User: The target is a CYTH domain-containing protein from Planctomycetota, possibly just one domain of it: MLKSSSEVELKLLLPDEAALLQLCSILPGYIDTLQQTNIYFDVEGMIKESGAILRLRLCENEAELTLKVRGSLIQGVSIAHEYSDILKEEWVSALILREENSSLNRLGTVKALYDHCGCELVQLTEWGRSSNERRRYQVEDDLMIEVDKTSFPGNVMRCEVEIECDDTETARKYLSRQLQELNIPIVNCDESKSAMLFRLLEAGAHGDPEEV

The starting binder is a nanobody, numbered sequentially along its chain: QVQLVESGGGLVQAGDSLRLSCAASGRTLSTYAMAWFRQAPGKEREFVAAISWDGGNTYYADSVRGRFTISKDNAKNTVNLRMNSLKSEDTAIYYCAATRIRFTLLLGLPDFYDYWGQGTQVTVSS

Predicted starting complex, target first:
């Protein structure tokens, strides 16, 4: 049902897809490749102004609603508290079509949304989407690496590698060694996927109408 | 990436049959749900038919149920739409689309399809 956890991740940028594929070719412990659609909701900026992000992630036949609160990203280290629920298909449909559903409204993530942001499901509108191809590798018992190719509106792409870990120094040493072996620059990620999506969409809405 | 190319459109008389084909390249369709959508001039794009990724289930808009049949041929990497008993209101540009989304209730929504063909015109004269 509800999952609630503090998440700490190291995030490094990869310069392009060629670098991403090189890294993937040397990582041991391949698990799978996931195709994800991420859909973001807000109430006219209220969730963002509360320092939170609400995301529905569709991956094959699984859907997850996540509220991230108290997020920061500094020198490649991401910290946030997350509330998550796995959704049944009829709940996904209700959320997307903006239909009332009492079971959906009683989810712990929805309660967390109200508690942290003062928002209810009926008020939500979708503000953006991105898609992500995630390759997962269990490189050691306590180190799982996620290599992401993210596609944003306007044919913008970003490649990155992430490790969820409590010991970011050990994670950084592991990734740095792999990247140095491949002559790939070590670059901290300083902008979350949702922040980049928002920035790209806002730039199109506010400042640049020449593309009609 | 997946490229989709529709074929088989044309001008026909009401009551006739027509078969549309959608050929995919770049990747196999074996992991994709496939759909046909159509758009008449001045109208929004509307759902016509979908087939699940494994080919086991098909779904139809009420306006075409019993007249149209969607099928998927993974060996030829194609999706087909057989259209029988055509009516003037079937006149539209027909688009093939593909998605990895496996939520049945979302297959009628065009925003959930990642890949689209350029379309093929079907004109039904009365």
């Amino acid at each position: 049902m509800l999952k609630s956890s503090s998440e700490v991740e190291l995030k490094l940028l990869l310069p392009d897809e060629a670098a991403l594929l090189q890294l993937c070719s040397i990582l041991p412990g391949y698990i799978d490749t996931l195709q994800q659609t991420n859909i973001y909701f807000d109430v006219e900026g209220m969730i963002k102004e509360s320092g939170a992000i609400l995301r529905l992630r569709l991956c094959e036949n699984e859907a997850e609603l996540t509220l991230k609160v108290r997020g920061s990203l500094i020198q490649g280290v991401s910290i946030a508290h997350e509330y998550s629920d796995i959704l049944k298909e009829e709940w996904v449909s209700a959320l997307i079509l903006r239909e009332e559903n009492s079971s959906l409204n009683r989810l712990g993530t929805v309660k967390a949304l109200y508690d942290h942001c003062g928002c209810e499901l009926v008020q939500l509108t979708e503000w953006g989407r991105s898609s992500n191809e995630r390759r997962r590798y269990q490189v050691e018992d306590d180190l799982m690496i996620e290599v992401d190719k993210t596609s944003f509106p306007g044919n913008v792409m970003r490649c990155e590698v992430e490790i969820e870990c409590d010991d970011t120094e050990t994670a950084r040493k592991y990734l740095s060694r792999q990247l140095q072996e491949l002559n790939i620059p070590i670059v901290n990620c300083d902008e979350s996927k949702s922040a980049m999506l928002f920035r790209l969409l806002e730039a199109g809405a506010h400042g640049d109408p020449e593309e009609v | 990436q997946v490229q989709l190319v529709e074929s088989g459109g044309g001008l026909v008389q009401a009551g006739d049959s027509l078969r549309l084909s959608c050929a995919a390249s770049g990747r196999t369709l074996s992991t994709y749900a496939m759909a046909w959508f159509r758009q008449a001039p001045g109208k929004e794009r509307e759902f016509v038919a979908a087939i699940s990724w494994d080919g086991g289930n098909t779904y139809y808009a009420d306006s075409v149920r019993g007249r149209f049949t969607i099928s998927k041929d993974n060996a030829k990497n194609t999706v087909n739409l057989r259209m029988n008993s055509l009516k003037s209101e079937d006149t539209a540009i027909y688009y093939c689309a593909a998605t990895r989304i496996r939520f049945t209730l979302l297959l009628g929504l065009p925003d959930f399809y990642d890949y689209w063909g350029q379309g093929t015109q079907v004109t039904v004269s009365s």

What is the site like?

Advisor: It lies where strands meet a helix. The target's strands supply Gln35, Thr37, Ile39, Leu58 and Arg129, a turn sits at Glu60 and Asn61, and the helix presents Glu89, Ser93, Ile96 and Leu97. The nanobody reaches this mix of greasy and polar groups with its CDR3 loop. All structures and binding effects here are computed, and none is measured in an assay.

User: True or false: changing the binder's isoleucine 101 to phenylalanine and phenylalanine 103 to serine would boost affinity.

Advisor: False; predicted affinity drops sharply. In the starting design, Ile101 rests against the target's Leu58, while Phe103 nestles among Leu58, Asn61, Glu62, Ala63 and Glu89. The mutant has no reliable pose. Serine probably leaves the ring's space empty, though either substitution could be responsible.

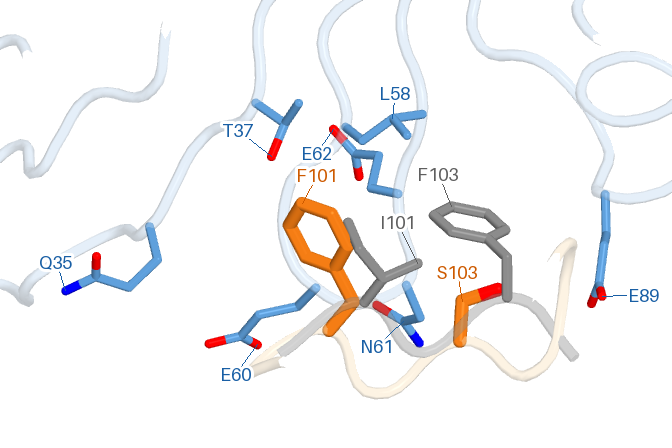
Isoleucine 101 to phenylalanine and phenylalanine 103 to serine, overlaid on the earlier pose near Leu58 and Glu89, with old side chains gray, new ones orange and target residues blue. The close-ups each come from a single predicted structure, whose polar contacts are dashed; the discussion ignores those that don't recur across predictions.

User: Quick sanity check on phenylalanine 103 to asparagine with leucine 109 to phenylalanine: gain, loss, or wash?

Advisor: A large predicted loss. The ring at 103 gives way to a small polar amide, and Leu109, which touches the target's Leu97, becomes bulkier. Either could spoil the fit, and the mutant cannot be placed with confidence.

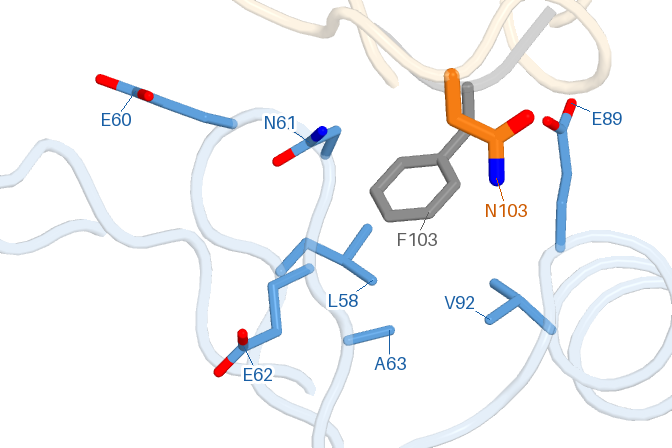
Phenylalanine 103 to asparagine, overlaid on the earlier pose beside Leu58, Ala63 and Glu89.

User: Rate leucine 105 to isoleucine plus phenylalanine 112 to glutamate.

Advisor: Very harmful, by the prediction. Leu105 lies against the target's Glu89 and Ser93, its backbone hydrogen-bonding to Glu89. Phe112 covers the target's Ile39, Leu58, Ile96 and Arg129. No dependable pose emerges, but a charge on that mostly greasy patch is a plausible cause.

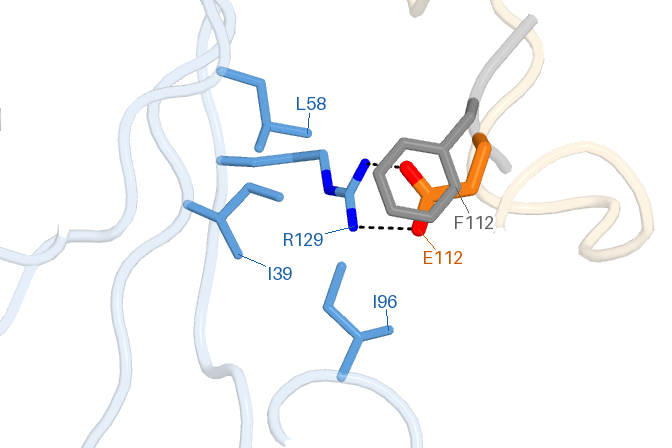
Phenylalanine 112 to glutamate, with the target's Ile39, Leu58, Ile96 and Arg129.

User: True or false: isoleucine 101 to valine with leucine 109 to alanine would raise affinity.

Advisor: False; computed affinity falls a long way. Both substitutions shorten hydrophobic side chains, which may then fall short of the target's Leu58 and Leu97 respectively. That is only inference, since the mutant's placement is uncertain.

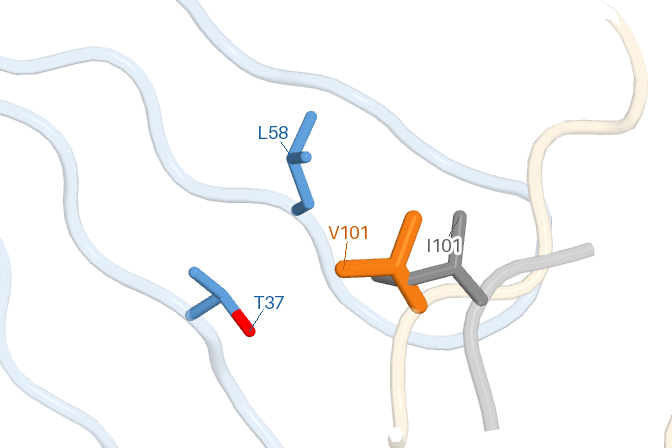
Isoleucine 101 to valine, near the target's Thr37 and Leu58.

User: Isoleucine 101 to threonine and phenylalanine 112 to tyrosine: gain, loss, or wash?

Advisor: A predicted loss, though a milder one. Each substitution brings a hydroxyl to a position that touches the target's Leu58, and burying a hydroxyl without a partner is costly. There is no trustworthy pose to confirm this, and the starting design remains the running best.

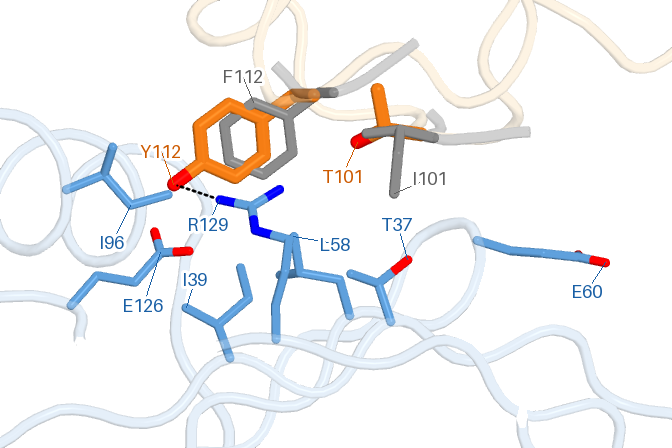
Isoleucine 101 to threonine and phenylalanine 112 to tyrosine, around Thr37, Ile39, Leu58 and Ile96.

User: How would you rate arginine 27 to lysine together with aspartate 111 to tryptophan?

Advisor: Beneficial, the prediction says. Asp111 offers only a backbone hydrogen bond to the target's Arg129. Trp111 keeps it, spreads over Ile39, Leu58, Ile96 and Arg129, and hydrogen-bonds to Glu126. An indole suits such a spot, being a broad nonpolar surface with a polar NH. In CDR1, Lys27 forms a salt bridge with the target's Glu133, where arginine has no lasting contact, so both substitutions may contribute.

The pose shifts too. The binder's Phe112 leaves Ile39 and Leu58, Leu106 moves from Ile96 to Ser93, and Ile101 picks up Cys59. This mutant becomes the running best.

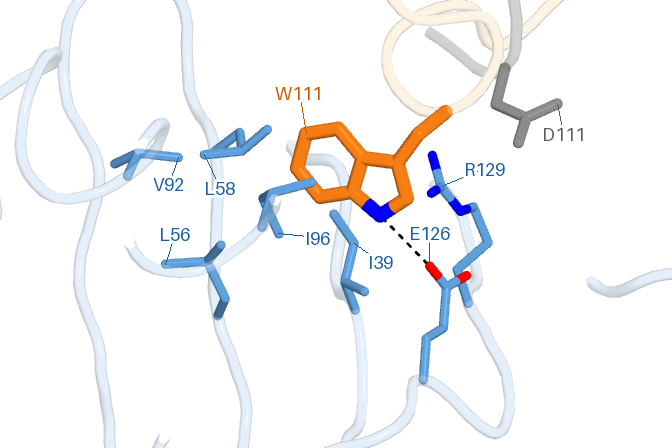
Aspartate 111 to tryptophan, among the target's Ile39, Leu58, Ile96, Glu126 and Arg129.

User: True or false: aspartate 54 to asparagine with tryptophan 111 to aspartate would improve affinity.

Advisor: False; modelled affinity goes down. Position 54, in CDR2, stays clear of the target in either form. Asp111 retains just the backbone bond to the target's Arg129, and the pose moves, returning the binder's Phe112 to Ile39 and Leu106 to Ile96. Losing the indole is the likelier cause.

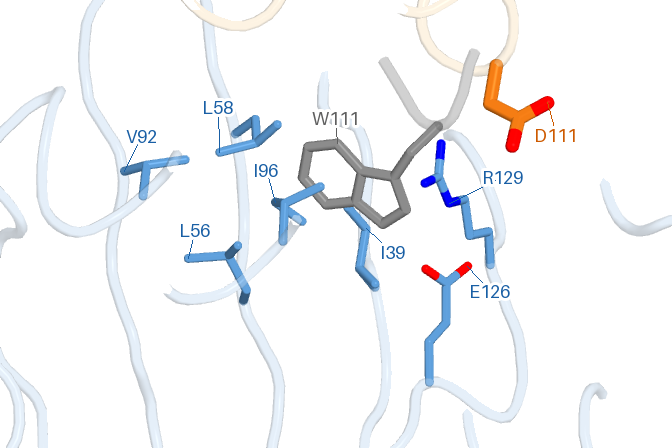
Tryptophan 111 to aspartate, with the target's Ile39, Leu58, Ile96 and Glu126.

User: Quick check on arginine 100 to glutamine plus aspartate 114 to glutamate: gain, loss, or wash?

Advisor: A predicted gain. Gln100 lies against the target's Gln35 just as arginine does. The longer Glu114 hydrogen-bonds to the target's Ser131, whereas Asp114 bonds to Thr37, and the binder's Phe103 slips off Leu58. These contacts don't clearly explain the improvement. Both substitutions join the running best.

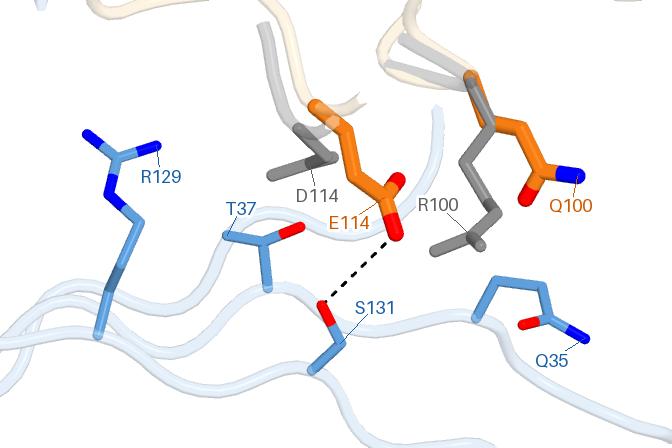
Arginine 100 to glutamine and aspartate 114 to glutamate, near Gln35, Thr37 and Ser131.

User: Rate threonine 104 to serine with leucine 106 to aspartate.

Advisor: Strongly harmful, as modelled. Thr104 bonds to the target's Glu89 through its backbone, which serine could also do. Leu106 leans on Ser93 in the target's helix, and aspartate would replace that greasy contact with a negative charge near Glu89. That makes it the stronger suspect, although the mutant has no settled pose.

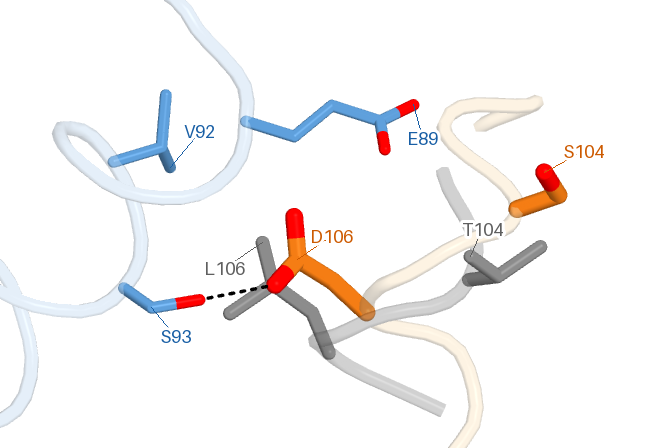
Threonine 104 to serine and leucine 106 to aspartate, beside Glu89, Val92 and Ser93.

User: True or false: glycine 55 to lysine and isoleucine 101 to tyrosine would boost affinity.

Advisor: True; predicted affinity goes up. Ile101 touches only the target's Leu58 and Cys59. Tyr101 keeps those, extends to Thr37 and Glu60, and hydrogen-bonds to both the backbone and side chain of Thr37. A ring tipped with a hydroxyl seems well matched to a greasy surface with a polar edge.

Nearby, the binder's Leu106 takes up Val92 as Phe103 leaves it, and Trp111 gains Leu56 while losing its backbone bond to Arg129. Position 55 in CDR2 has no persistent contact before or after, so tyrosine probably matters more. The running best now carries both substitutions.

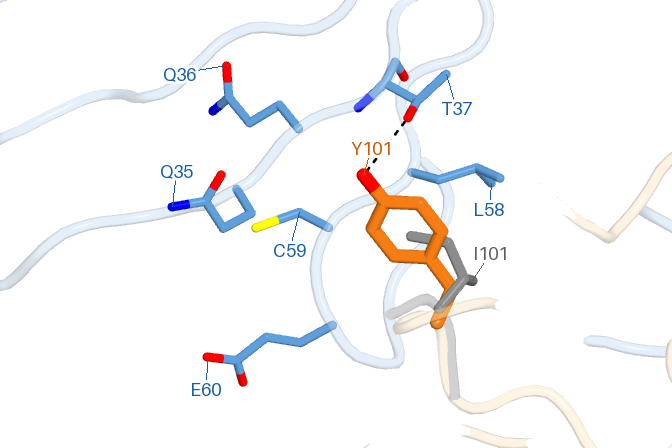
Isoleucine 101 to tyrosine, with the target's Thr37, Leu58, Cys59 and Glu60.

User: Tyrosine 101 to isoleucine and tryptophan 111 to aspartate: gain, loss, or wash?

Advisor: A heavy predicted loss. Ile101 holds only the target's Leu58, without the bonds to Thr37. Asp111 gives up Ile39, Leu56, Leu58, Val92, Ile96 and Glu126 for a backbone bond to Arg129. The pose shifts and the binder's Phe112 reaches Leu58, apparently a poor replacement for the lost rings.

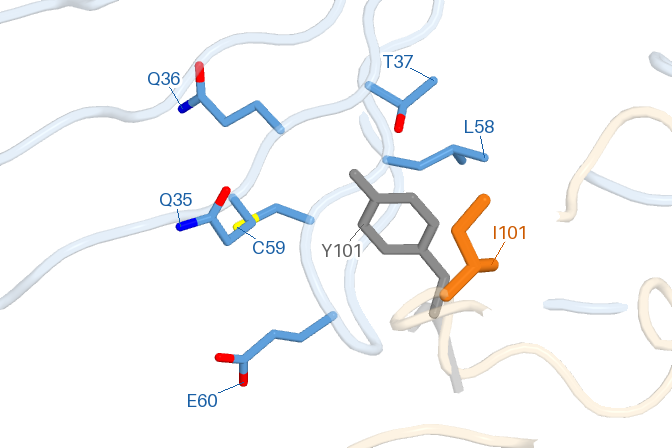
Tyrosine 101 to isoleucine, beside the target's Thr37 and Leu58.

User: Rate tyrosine 101 to isoleucine combined with proline 110 to methionine.

Advisor: Very harmful, the model suggests. Ile101 again keeps only the target's Leu58. Pro110 sits against the target's Val212, while methionine merely grazes Glu211. Removing proline may also loosen the loop beside Trp111.

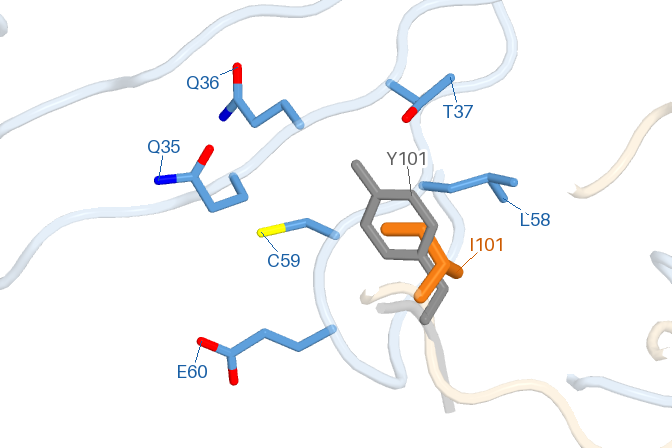
Tyrosine 101 to isoleucine, near the target's Thr37, Leu58 and Glu60.

User: True or false: tyrosine 101 to isoleucine with proline 110 to leucine would increase affinity.

Advisor: False; predicted affinity is far lower. Ile101 touches the target's Leu58 and Cys59 but misses Thr37, and Leu110 finds no regular partner. The binder's Trp111 recovers its backbone bond to Arg129, which seems not to compensate. The recurring losses point to Tyr101, though it is never changed alone.

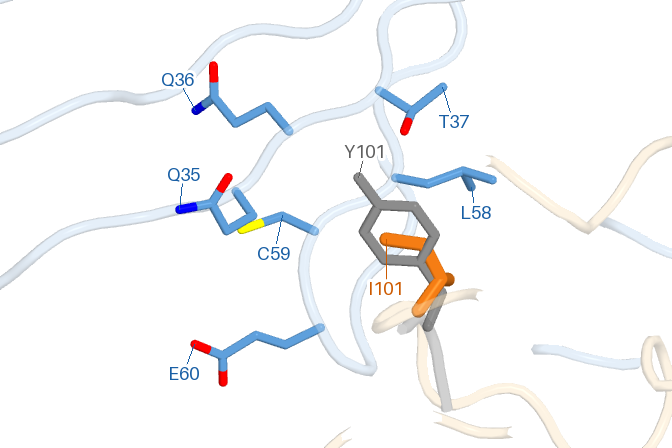
Tyrosine 101 to isoleucine, with the target's Thr37, Leu58 and Cys59.

User: Sanity check on leucine 105 to lysine and leucine 109 to valine: gain, loss, or wash?

Advisor: A large computed loss. Lysine might seem suited to the target's Glu89 and Glu90, which Leu105 lies against, but it forms no salt bridge. It keeps the backbone bond and contact with Glu89 and loses Glu90. Val109 drops leucine's faint contact with the target's Ile96 and Leu97. Such modest changes don't fully account for the size of the loss.

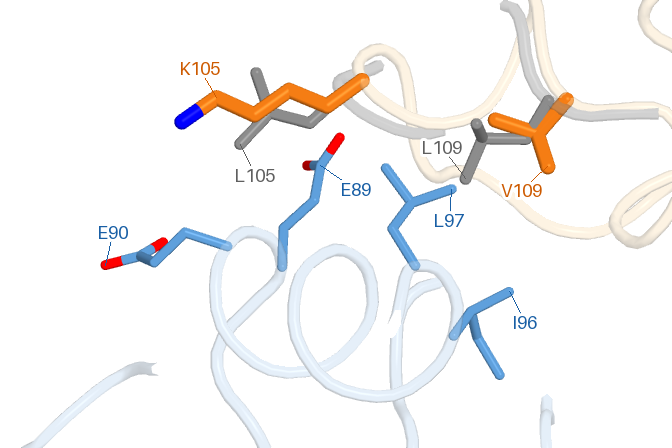
Leucine 105 to lysine and leucine 109 to valine, along Glu89, Glu90, Ile96 and Leu97.

User: Rate tyrosine 101 to phenylalanine plus phenylalanine 103 to arginine.

Advisor: Predicted to be very harmful. Phe101 lacks the hydroxyl that can bond to the target's Thr37. Arg103 puts a flexible, charged chain where a flat ring meets Leu58 and Ala63, and the neighbouring glutamates seem not to rescue it. With no credible pose, the blame cannot be divided.

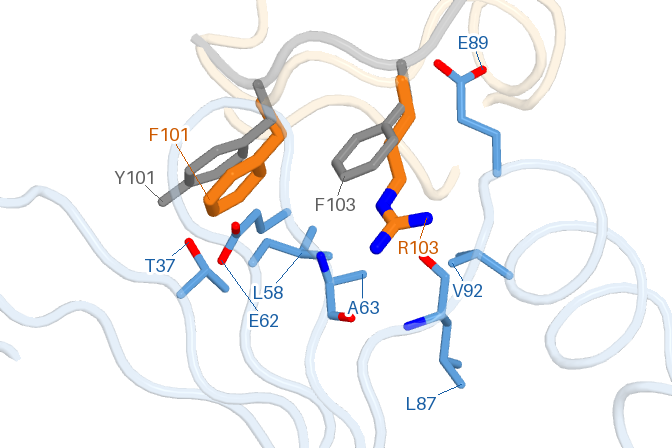
Tyrosine 101 to phenylalanine and phenylalanine 103 to arginine, overlaid on the earlier pose near Thr37, Leu58 and Glu89.

User: True or false: leucine 106 to phenylalanine with glutamate 114 to aspartate would strengthen binding.

Advisor: False; expected affinity falls steeply. Leu106 fits against the target's Val92 and Ser93, where a rigid ring may be too bulky. Glu114 by now only brushes the target's Thr37, so shortening it looks less disruptive, but the mutant's pose is too uncertain to tell.

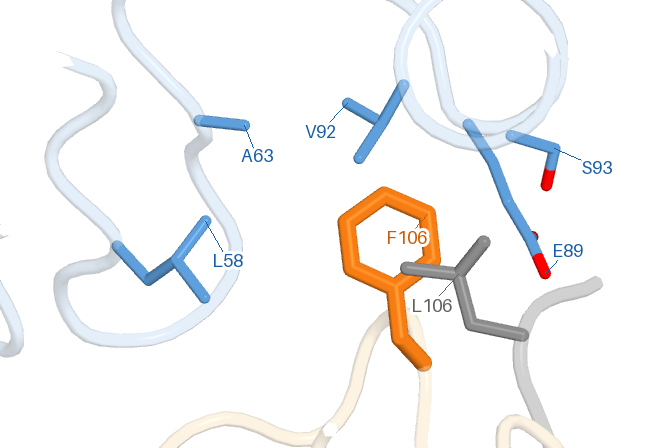
Leucine 106 to phenylalanine, beside the target's Glu89, Val92 and Ser93.

User: Glutamine 100 to glutamate and phenylalanine 103 to histidine: gain, loss, or wash?

Advisor: A major predicted loss, with no convincing pose. Glu100 adds a negative charge beside the target's Gln35, at an already acidic site. His103 keeps a ring, but a smaller, more polar one that may suit Leu58 and Ala63 poorly.

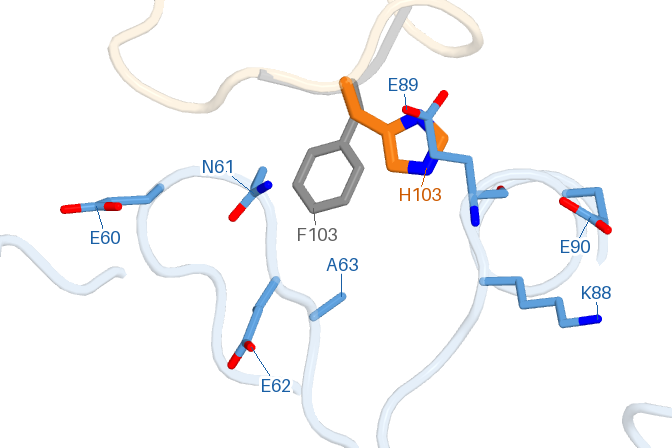
Phenylalanine 103 to histidine, overlaid on the earlier pose near Asn61, Glu62, Ala63 and Glu89.

User: Rate phenylalanine 103 to tyrosine with leucine 105 to phenylalanine.

Advisor: Very harmful, according to the prediction. Both side chains grow where they flank the target's Glu89, so they may crowd the helix and disturb the binder's backbone bonds to it. The model cannot place this mutant reliably, so that remains conjecture.

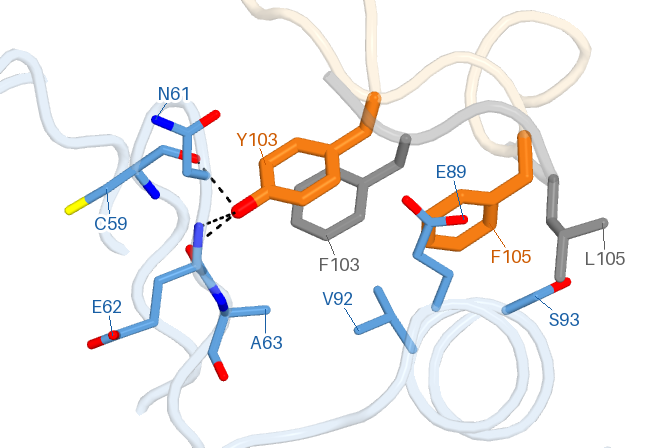
Phenylalanine 103 to tyrosine and leucine 105 to phenylalanine, around Asn61, Ala63, Glu89 and Ser93.

User: Which design is best overall?

Advisor: The one carrying Lys27, Lys55, Gln100, Tyr101, Trp111 and Glu114. It is predicted to bind far better than the start, with moderate confidence in its interface. Its sequence is: QVQLVESGGGLVQAGDSLRLSCAASGKTLSTYAMAWFRQAPGKEREFVAAISWDKGNTYYADSVRGRFTISKDNAKNTVNLRMNSLKSEDTAIYYCAATQYRFTLLLGLPWFYEYWGQGTQVTVSS

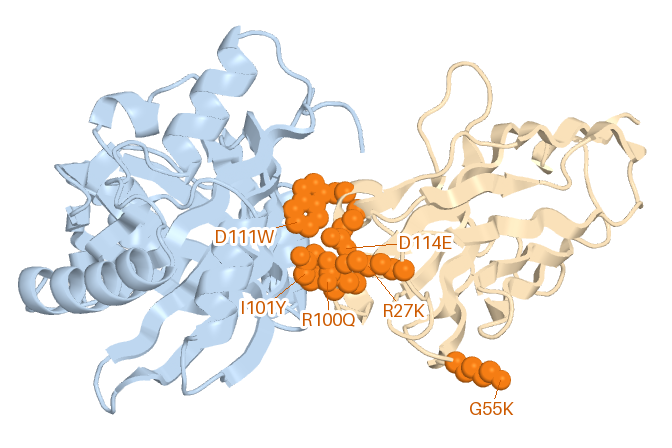
The final complex, with the target pale blue, the binder pale orange and side chains that differ from the start as orange spheres.

User: What does this target want from a binder?

Advisor: The predictions favor a CDR3 anchored by aromatic side chains. Tyrosine at 101 covers the target's Leu58 and Cys59 while bonding to Thr37. Phenylalanine at 103 fits between the turn at Asn61 and the helix at Glu89. Tryptophan at 111 fills the patch of Ile39, Leu56, Leu58, Val92 and Ile96 and bonds to Glu126.

Around these, they favor leucines at 105 and 106 against the helix, with backbone bonds from 104 and 105 to the target's Glu89 and from 102 to Glu60. Neutral Gln100 meets the target's Gln35, and Pro110 and the framework's Trp116 rest on Val212.

They argue against replacing Phe103, even with another ring, shrinking 101 or 111, putting charge or extra bulk at 105 or 106, and disturbing Leu109 or Pro110. Because the substitutions all come in pairs, each single-position preference is an inference.